# Editing a minibinder against a PAAR motif protein

The target, a PAAR motif protein from Pseudomonadota (possibly one domain of it): MGDFVVATGDLVIFEPTFGNRTLLAPAQAVLAGTGRFMVNGKPGCVISDLAKVVVPGVPYMAGNFSVPGVGMIQLVMAGPDQSAHKVLSGPPVLIKGSECQAMFIPTAPATDPTSGVPDPTVGVPTPGKGRFMVTQVKVTAN

The starting minibinder, 89 residues long: GPGESEEEKQERFAARFAERWAPYRADLYRRAAERSGAEGEDDLRYDDEEDEDGRTRIDDDPGPNLWEYMPEIVAFHRDLARELLAELA

This is the structural model for those sequences.
């Protein structure tokens, strides 16, 4: 289904739950598009632009490990309603749709404050979700 | 220490990860396209000639996605994270 085109300067906002991990604040990233088209004077985004989206240094906790650790978010792929097929040549155009897939990887462990034991799952990825926040409501693609 | 802050270490980790992820992801999309037979037959141009409701119809033709590869992607992320964390140690 058609929806608003995602462009340079738009945001992806990540949901706080990544499996057993809870992020301590909403994490987000600014998108930078390489589309060969302009949306309100800014390059539009294509699905390949998502490969560059990482958010380092994100504090998290996991269950009893409530002293915060740190990890990173990487955007994995657009959802099925977030790409348009019948638009300009090159990779499919990125559209708002509903949600995209991301991955969270702890890089420094959260800690259990009672036992002092660190979260043993550092380096183990868990999936989560993101949503695009678009800054324009005129240009759509199918 | 004064040479590299924790924030700088986290940024370096993410940058190294992205360097490895981007080409792997591109290869996954190439493989997904070949499997569907869509590589040489996709029309990525806008086509106004879709006329049943005045819009391009895409509800039966989802764009490429990597869902079928999720176990492989998880393994890639786990293995790469393990490698890069060992380099930080």

The site centered on target strands carrying Met72, Gln74, Val76, Met77, Met103 and Ile105, bordered by helical residues Ile47 and Ala51 and loop residues including His85 and Pro125. The binder met this largely nonpolar surface with two helices and the long loop between them.

All structures and effects on binding below were computational predictions, not measurements.

## 1. D27E

Binder Asp27, in helix 1, had no consistent target contact. Binding-wise, the D27E variant was predicted to be impaired. It could not be placed reliably, and the contacts did not explain why an extra methylene mattered.

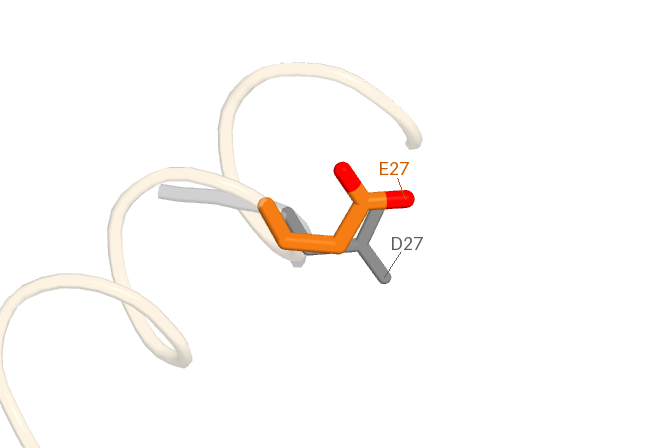
D27E, with the old side chain gray and the new one orange; target residues, blue in close-ups, are too distant to appear. In every panel, a dashed line is a polar contact in that particular model; the text follows the consensus of the predictions, so the two can differ.

## 2. R45Y

Binder loop residue Arg45 grazed target Val87. With R45Y in place, predicted binding was about the same as for the running best. Tyr45 only brushed target Lys86, suggesting a peripheral position. The edit was not kept.

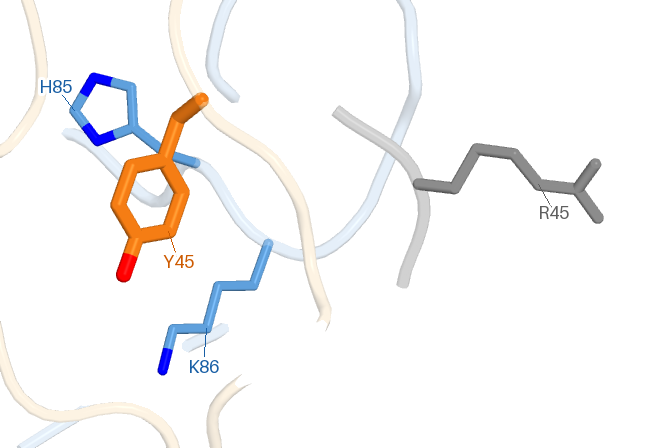
R45Y beside target His85 and Lys86, with the old binder laid onto the new pose.

## 3. M70T

Binder Met70, in helix 2, rested against target Met77. The predicted outcome of M70T was a loss of affinity. No dependable pose emerged, but short, polar threonine probably could not replace methionine's nonpolar reach.

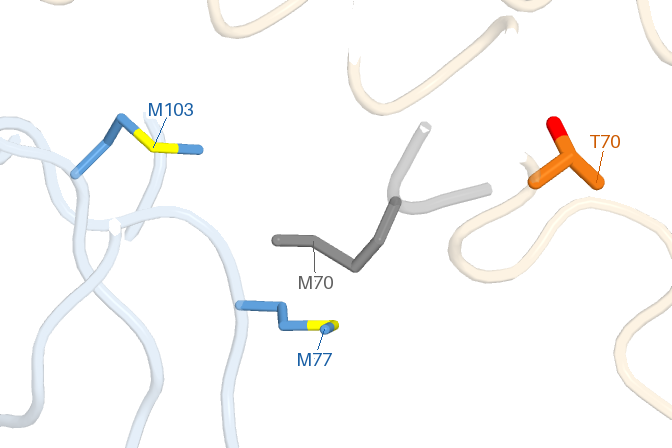
M70T laid onto the earlier design's pose, with target Met77 and Met103.

## 4. A22F

Binder Ala22, in helix 1, lightly touched target Ala51. Calculations indicated that A22F strongly disfavored complex formation. The variant's placement was uncertain; a phenyl ring may have been too bulky so close to the target.

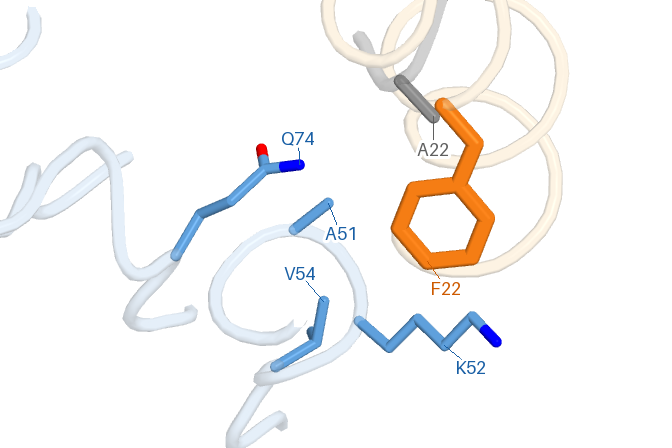
A22F with target Ala51, Lys52, Val54 and Gln74.

## 5. R25K/R57I

Binder Arg25, in helix 1, hydrogen-bonded to the backbone of target Ile47 and Val76 and lay against Ala51. The binder's loop residue Arg57 had no stable contact. In the prediction, R25K/R57I seemed to hurt binding badly, leaving no trustworthy pose. Lysine may have failed to bridge two backbone sites as arginine's branched tip did, though neither edit was tested alone.

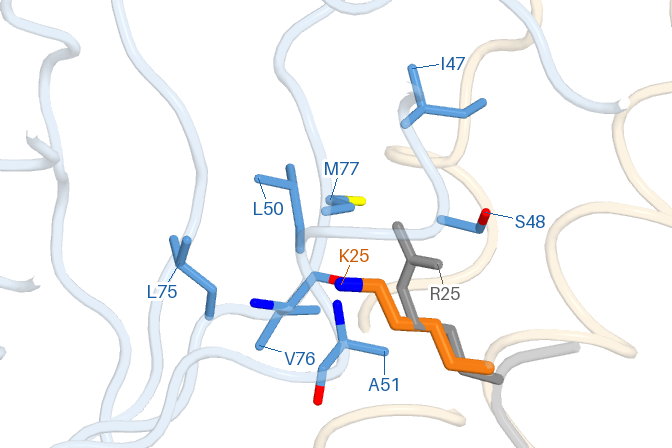
R25K with target residues including Ile47, Ala51 and Val76.

## 6. H77F

Binder His77, in helix 2, hydrogen-bonded to target Gln74 and contacted Met103, Ile105 and Pro125. The predicted binding outlook for H77F was strongly positive, and this variant replaced the starting design as the running best.

Phe77 gave up the hydrogen bond but packed against all four target residues, plus Val76. Elsewhere, binder Trp21 gained a hydrogen bond to the backbone of target Leu75, and binder Trp67 reached target Gln101. This mostly hydrophobic patch probably suited a nonpolar ring, since burying polar atoms can cost more than one hydrogen bond repays.

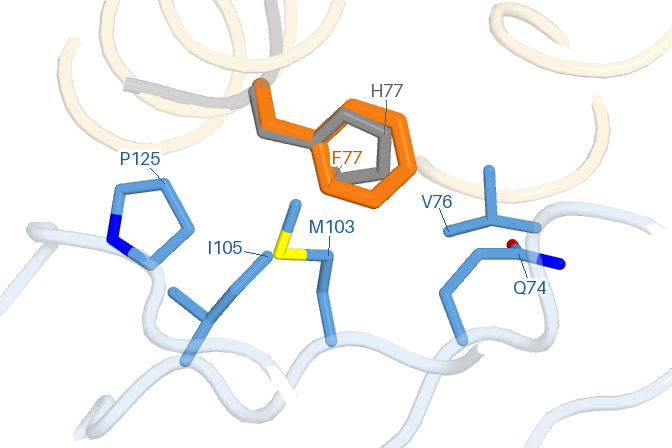
H77F with target Gln74, Val76, Met103, Ile105 and Pro125.

## 7. F17I

Binder Phe17, in helix 1, lay across target Met72, Gln74 and Ile105. Predicted binding of the F17I variant was severely impaired. No reliable arrangement was found; shorter, branched isoleucine likely could not cover the same surface as the flat ring.

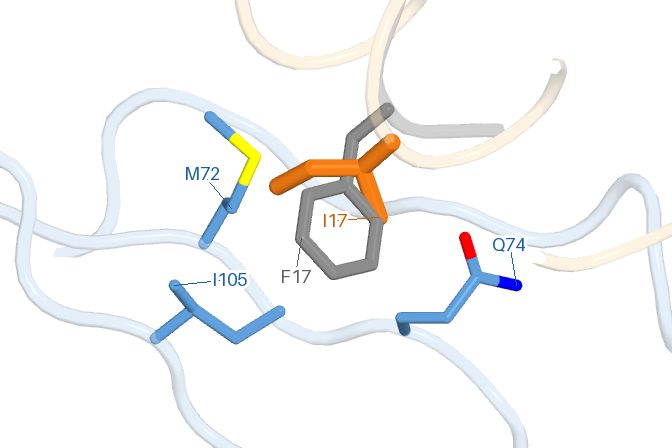
F17I with target Met72, Gln74 and Ile105.

## 8. F17L/R57W

This pair replaced the same binder ring and the non-contacting Arg57. With F17L/R57W in place, computed binding was much weaker than for the running best. Leu17 retained target Met72 and Ile105 but lost Gln74, binder Trp57 found no lasting contact, and the pose moved. Despite the second edit, this fitted a preference for an aromatic ring at position 17.

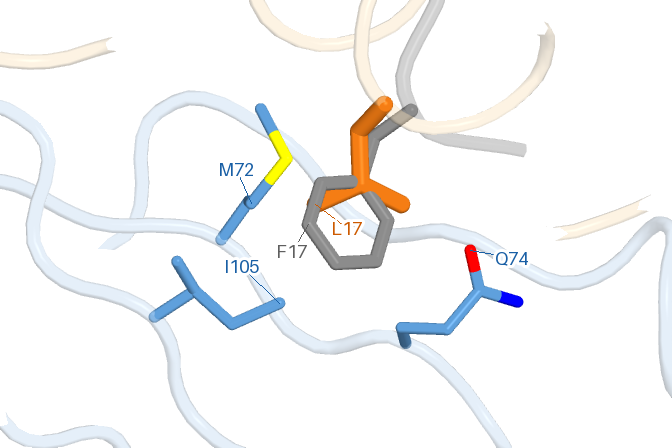
F17L with target Met72, Gln74 and Ile105.

## 9. Y29F

Binder Tyr29, in helix 1, leaned on target Ile47. For Y29F, the prediction was a loss of affinity. Phe29 touched target Ile47 and Ser48, but the binder shifted, and its Ala14 left target Val54 and Pro56. The hydroxyl may have helped position the helix, although no target hydrogen bond accounted for this.

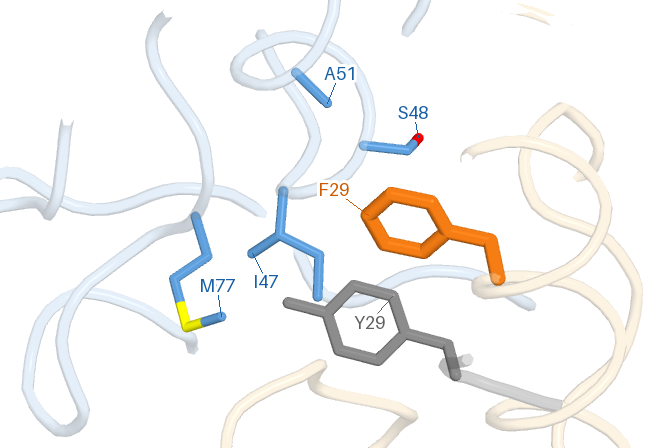
Y29F with target Ile47, Ser48, Ala51 and Met77.

## 10. F13L/R57V

Binder Phe13, in helix 1, covered target Met72 and Thr107, while binder Arg57 lacked a steady partner. Calculations indicated that F13L/R57V greatly disfavored the complex. In an altered pose, Leu13 kept only target Thr107, and Val57 skimmed target Asn142. Losing the ring against methionine was a plausible cause, though not an isolated one.

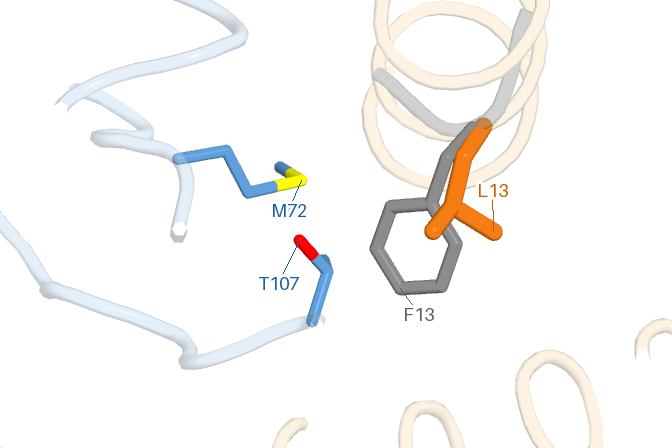
F13L with target Met72 and Thr107.

## 11. P64G/F77Y

Binder loop residue Pro64 contacted target Ile47 and Pro92, and binder Phe77 occupied the patch around target Met103. As modelled, P64G/F77Y appeared to hurt binding greatly. Tyr77 kept the same five partners, but Gly64 only grazed target Ile47, and the pose changed. A looser loop, a hydroxyl in nonpolar surroundings, or both could have been responsible.

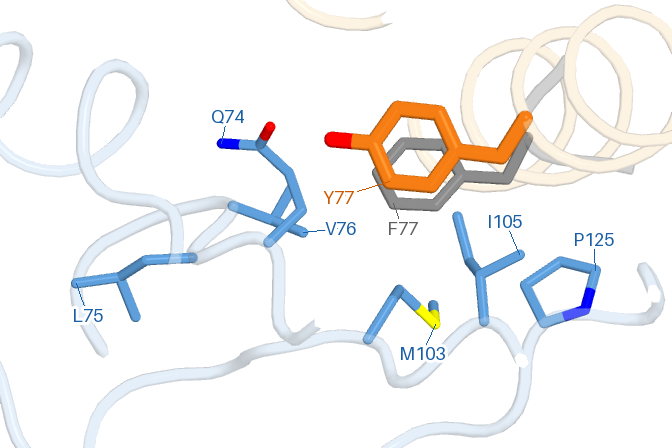
F77Y with target residues including Gln74, Met103, Ile105 and Pro125.

## 12. L44N/L66I

In the binder's loop, Leu44 brushed target Leu88, and Leu66 sat against target Met77. The computed binding outlook for L44N/L66I was positive, and both edits joined H77F in the running best. Asn44 made no persistent contact, while Ile66 stayed on target Met77. A polar residue may have suited position 44, or isoleucine may have fitted better; the contacts did not decide between them.

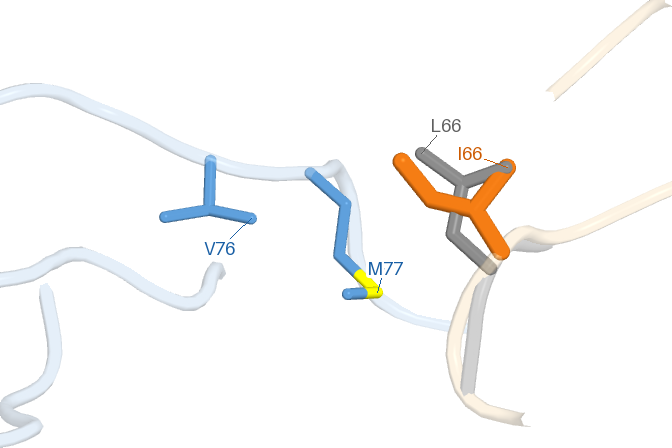
L66I with target Val76 and Met77.

## 13. A18Y/R25K

In helix 1, binder Ala18 lightly touched target Ala51, Lys52, Val54 and Gln74, while binder Arg25 made its two backbone hydrogen bonds. Binding-wise, A18Y/R25K was predicted to be heavily impaired. Tyr18 pressed on target Ala51 and Lys52 in a displaced pose. Lys25 kept the bond to target Val76 but lost the one to Ile47. This fitted a bridging role for arginine, although tyrosine's bulk could also have contributed.

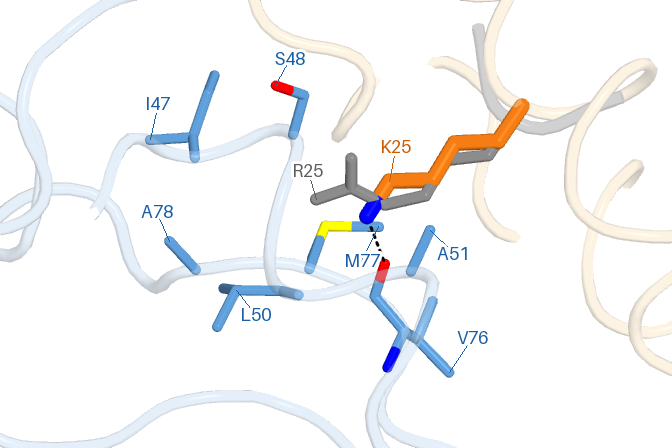
R25K with target residues including Ile47, Ala51, Val76 and Ala78.

## 14. M70W

In the running best, binder Met70 only skimmed target Val76, Met77 and Met103. With M70W in place, expected binding was about the same, so methionine stayed. Trp70 packed against target Met77, Met103 and Pro127, while binder Trp67 lost target Gln101. Together with M70T, this suggested that a sizeable nonpolar residue was useful here, but extra bulk added little.

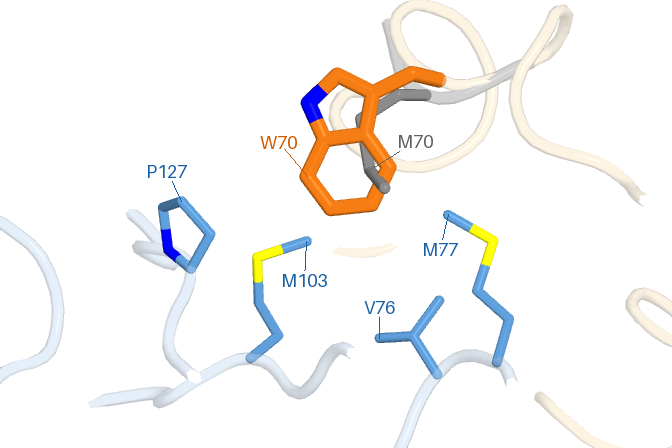
M70W with target Val76, Met77, Met103 and Pro127.

## 15. P62K

Binder loop residue Pro62 hydrogen-bonded through its backbone to target Ser83. The predicted outcome of P62K was essentially no change in affinity, and proline stayed. Lys62 merely brushed target His85, while binder Pro64 gained contact with target Pro92, perhaps offsetting the lost bond.

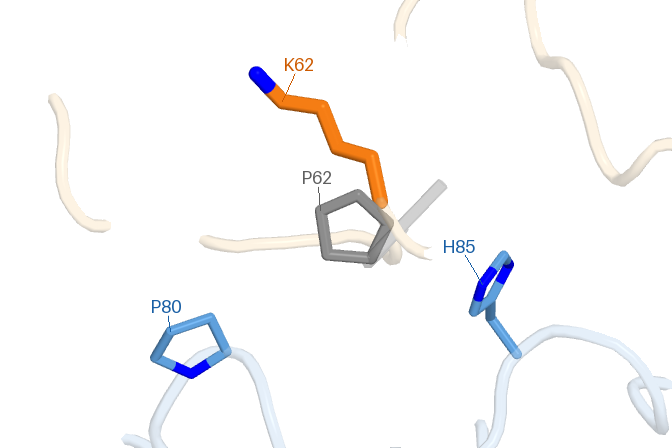
P62K with target Pro80 and His85.

## 16. Q10E

Binder Gln10, in helix 1, touched target Gly57 and hydrogen-bonded to Thr107. Calculations indicated that Q10E was roughly neutral toward complex formation, and it was not kept. Glu10 lay against target Gly57 and Val70 without that bond, which probably contributed little at the interface's edge.

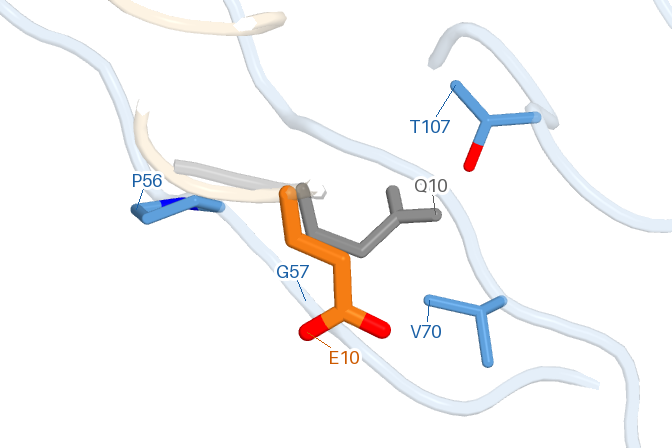
Q10E with target Pro56, Gly57, Val70 and Thr107.

## 17. I66Y

Binder loop residue Ile66 rested on target Met77. In the prediction, I66Y seemed to hurt binding. Tyr66 also reached target Ile47, but the binder moved and helix 1 lost contacts with target Val54, Pro56 and Gly57. The larger ring may have gained local packing by pushing the binder out of position.

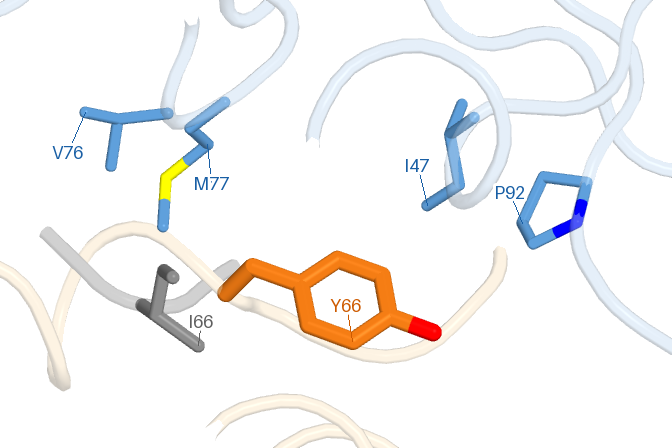
I66Y with target Ile47, Val76, Met77 and Pro92.

## The best design

The overall best carried L44N/L66I/H77F. Its interface was confidently modelled, and its predicted binding was far better than that of the starting design.

Its sequence: GPGESEEEKQERFAARFAERWAPYRADLYRRAAERSGAEGEDDNRYDDEEDEDGRTRIDDDPGPNIWEYMPEIVAFFRDLARELLAELA

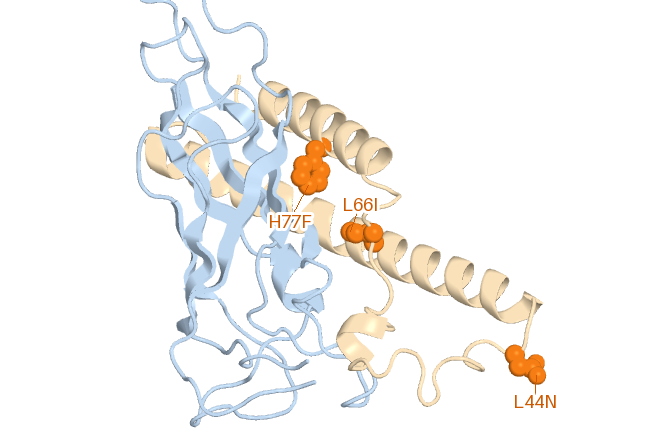
The final complex, with the target pale blue, the binder pale orange and side chains that differ from the start as orange spheres.

## What this target wants

The predictions favored aromatic side chains over the target's strands. The clearest case was binder Phe77, against target Val76, Met103, Ile105 and Pro125. Binder Phe13 and Phe17 covered target Met72, and binder Trp21, never edited, lay over target Gln74 and Val76.

Near target Ile47, the predictions favored keeping the binder's Tyr29 and its backbone-bridging Arg25, though the evidence for arginine came only from paired edits. Beside target Met77, they favored a branched aliphatic residue at binder position 66 and a sizeable nonpolar one at 70. Binder positions 10, 45 and 62 each tolerated the one substitution tried.

On the binder, the predictions argued against shrinking Phe17 or Met70, adding rings at 22 or 66 and, for unclear reasons, placing glutamate at 27. Paired edits also cast doubt on Leu13, Tyr18, Gly64 and Tyr77. Overall, they favored better nonpolar packing within the existing pose over new contacts that came with a shifted binder.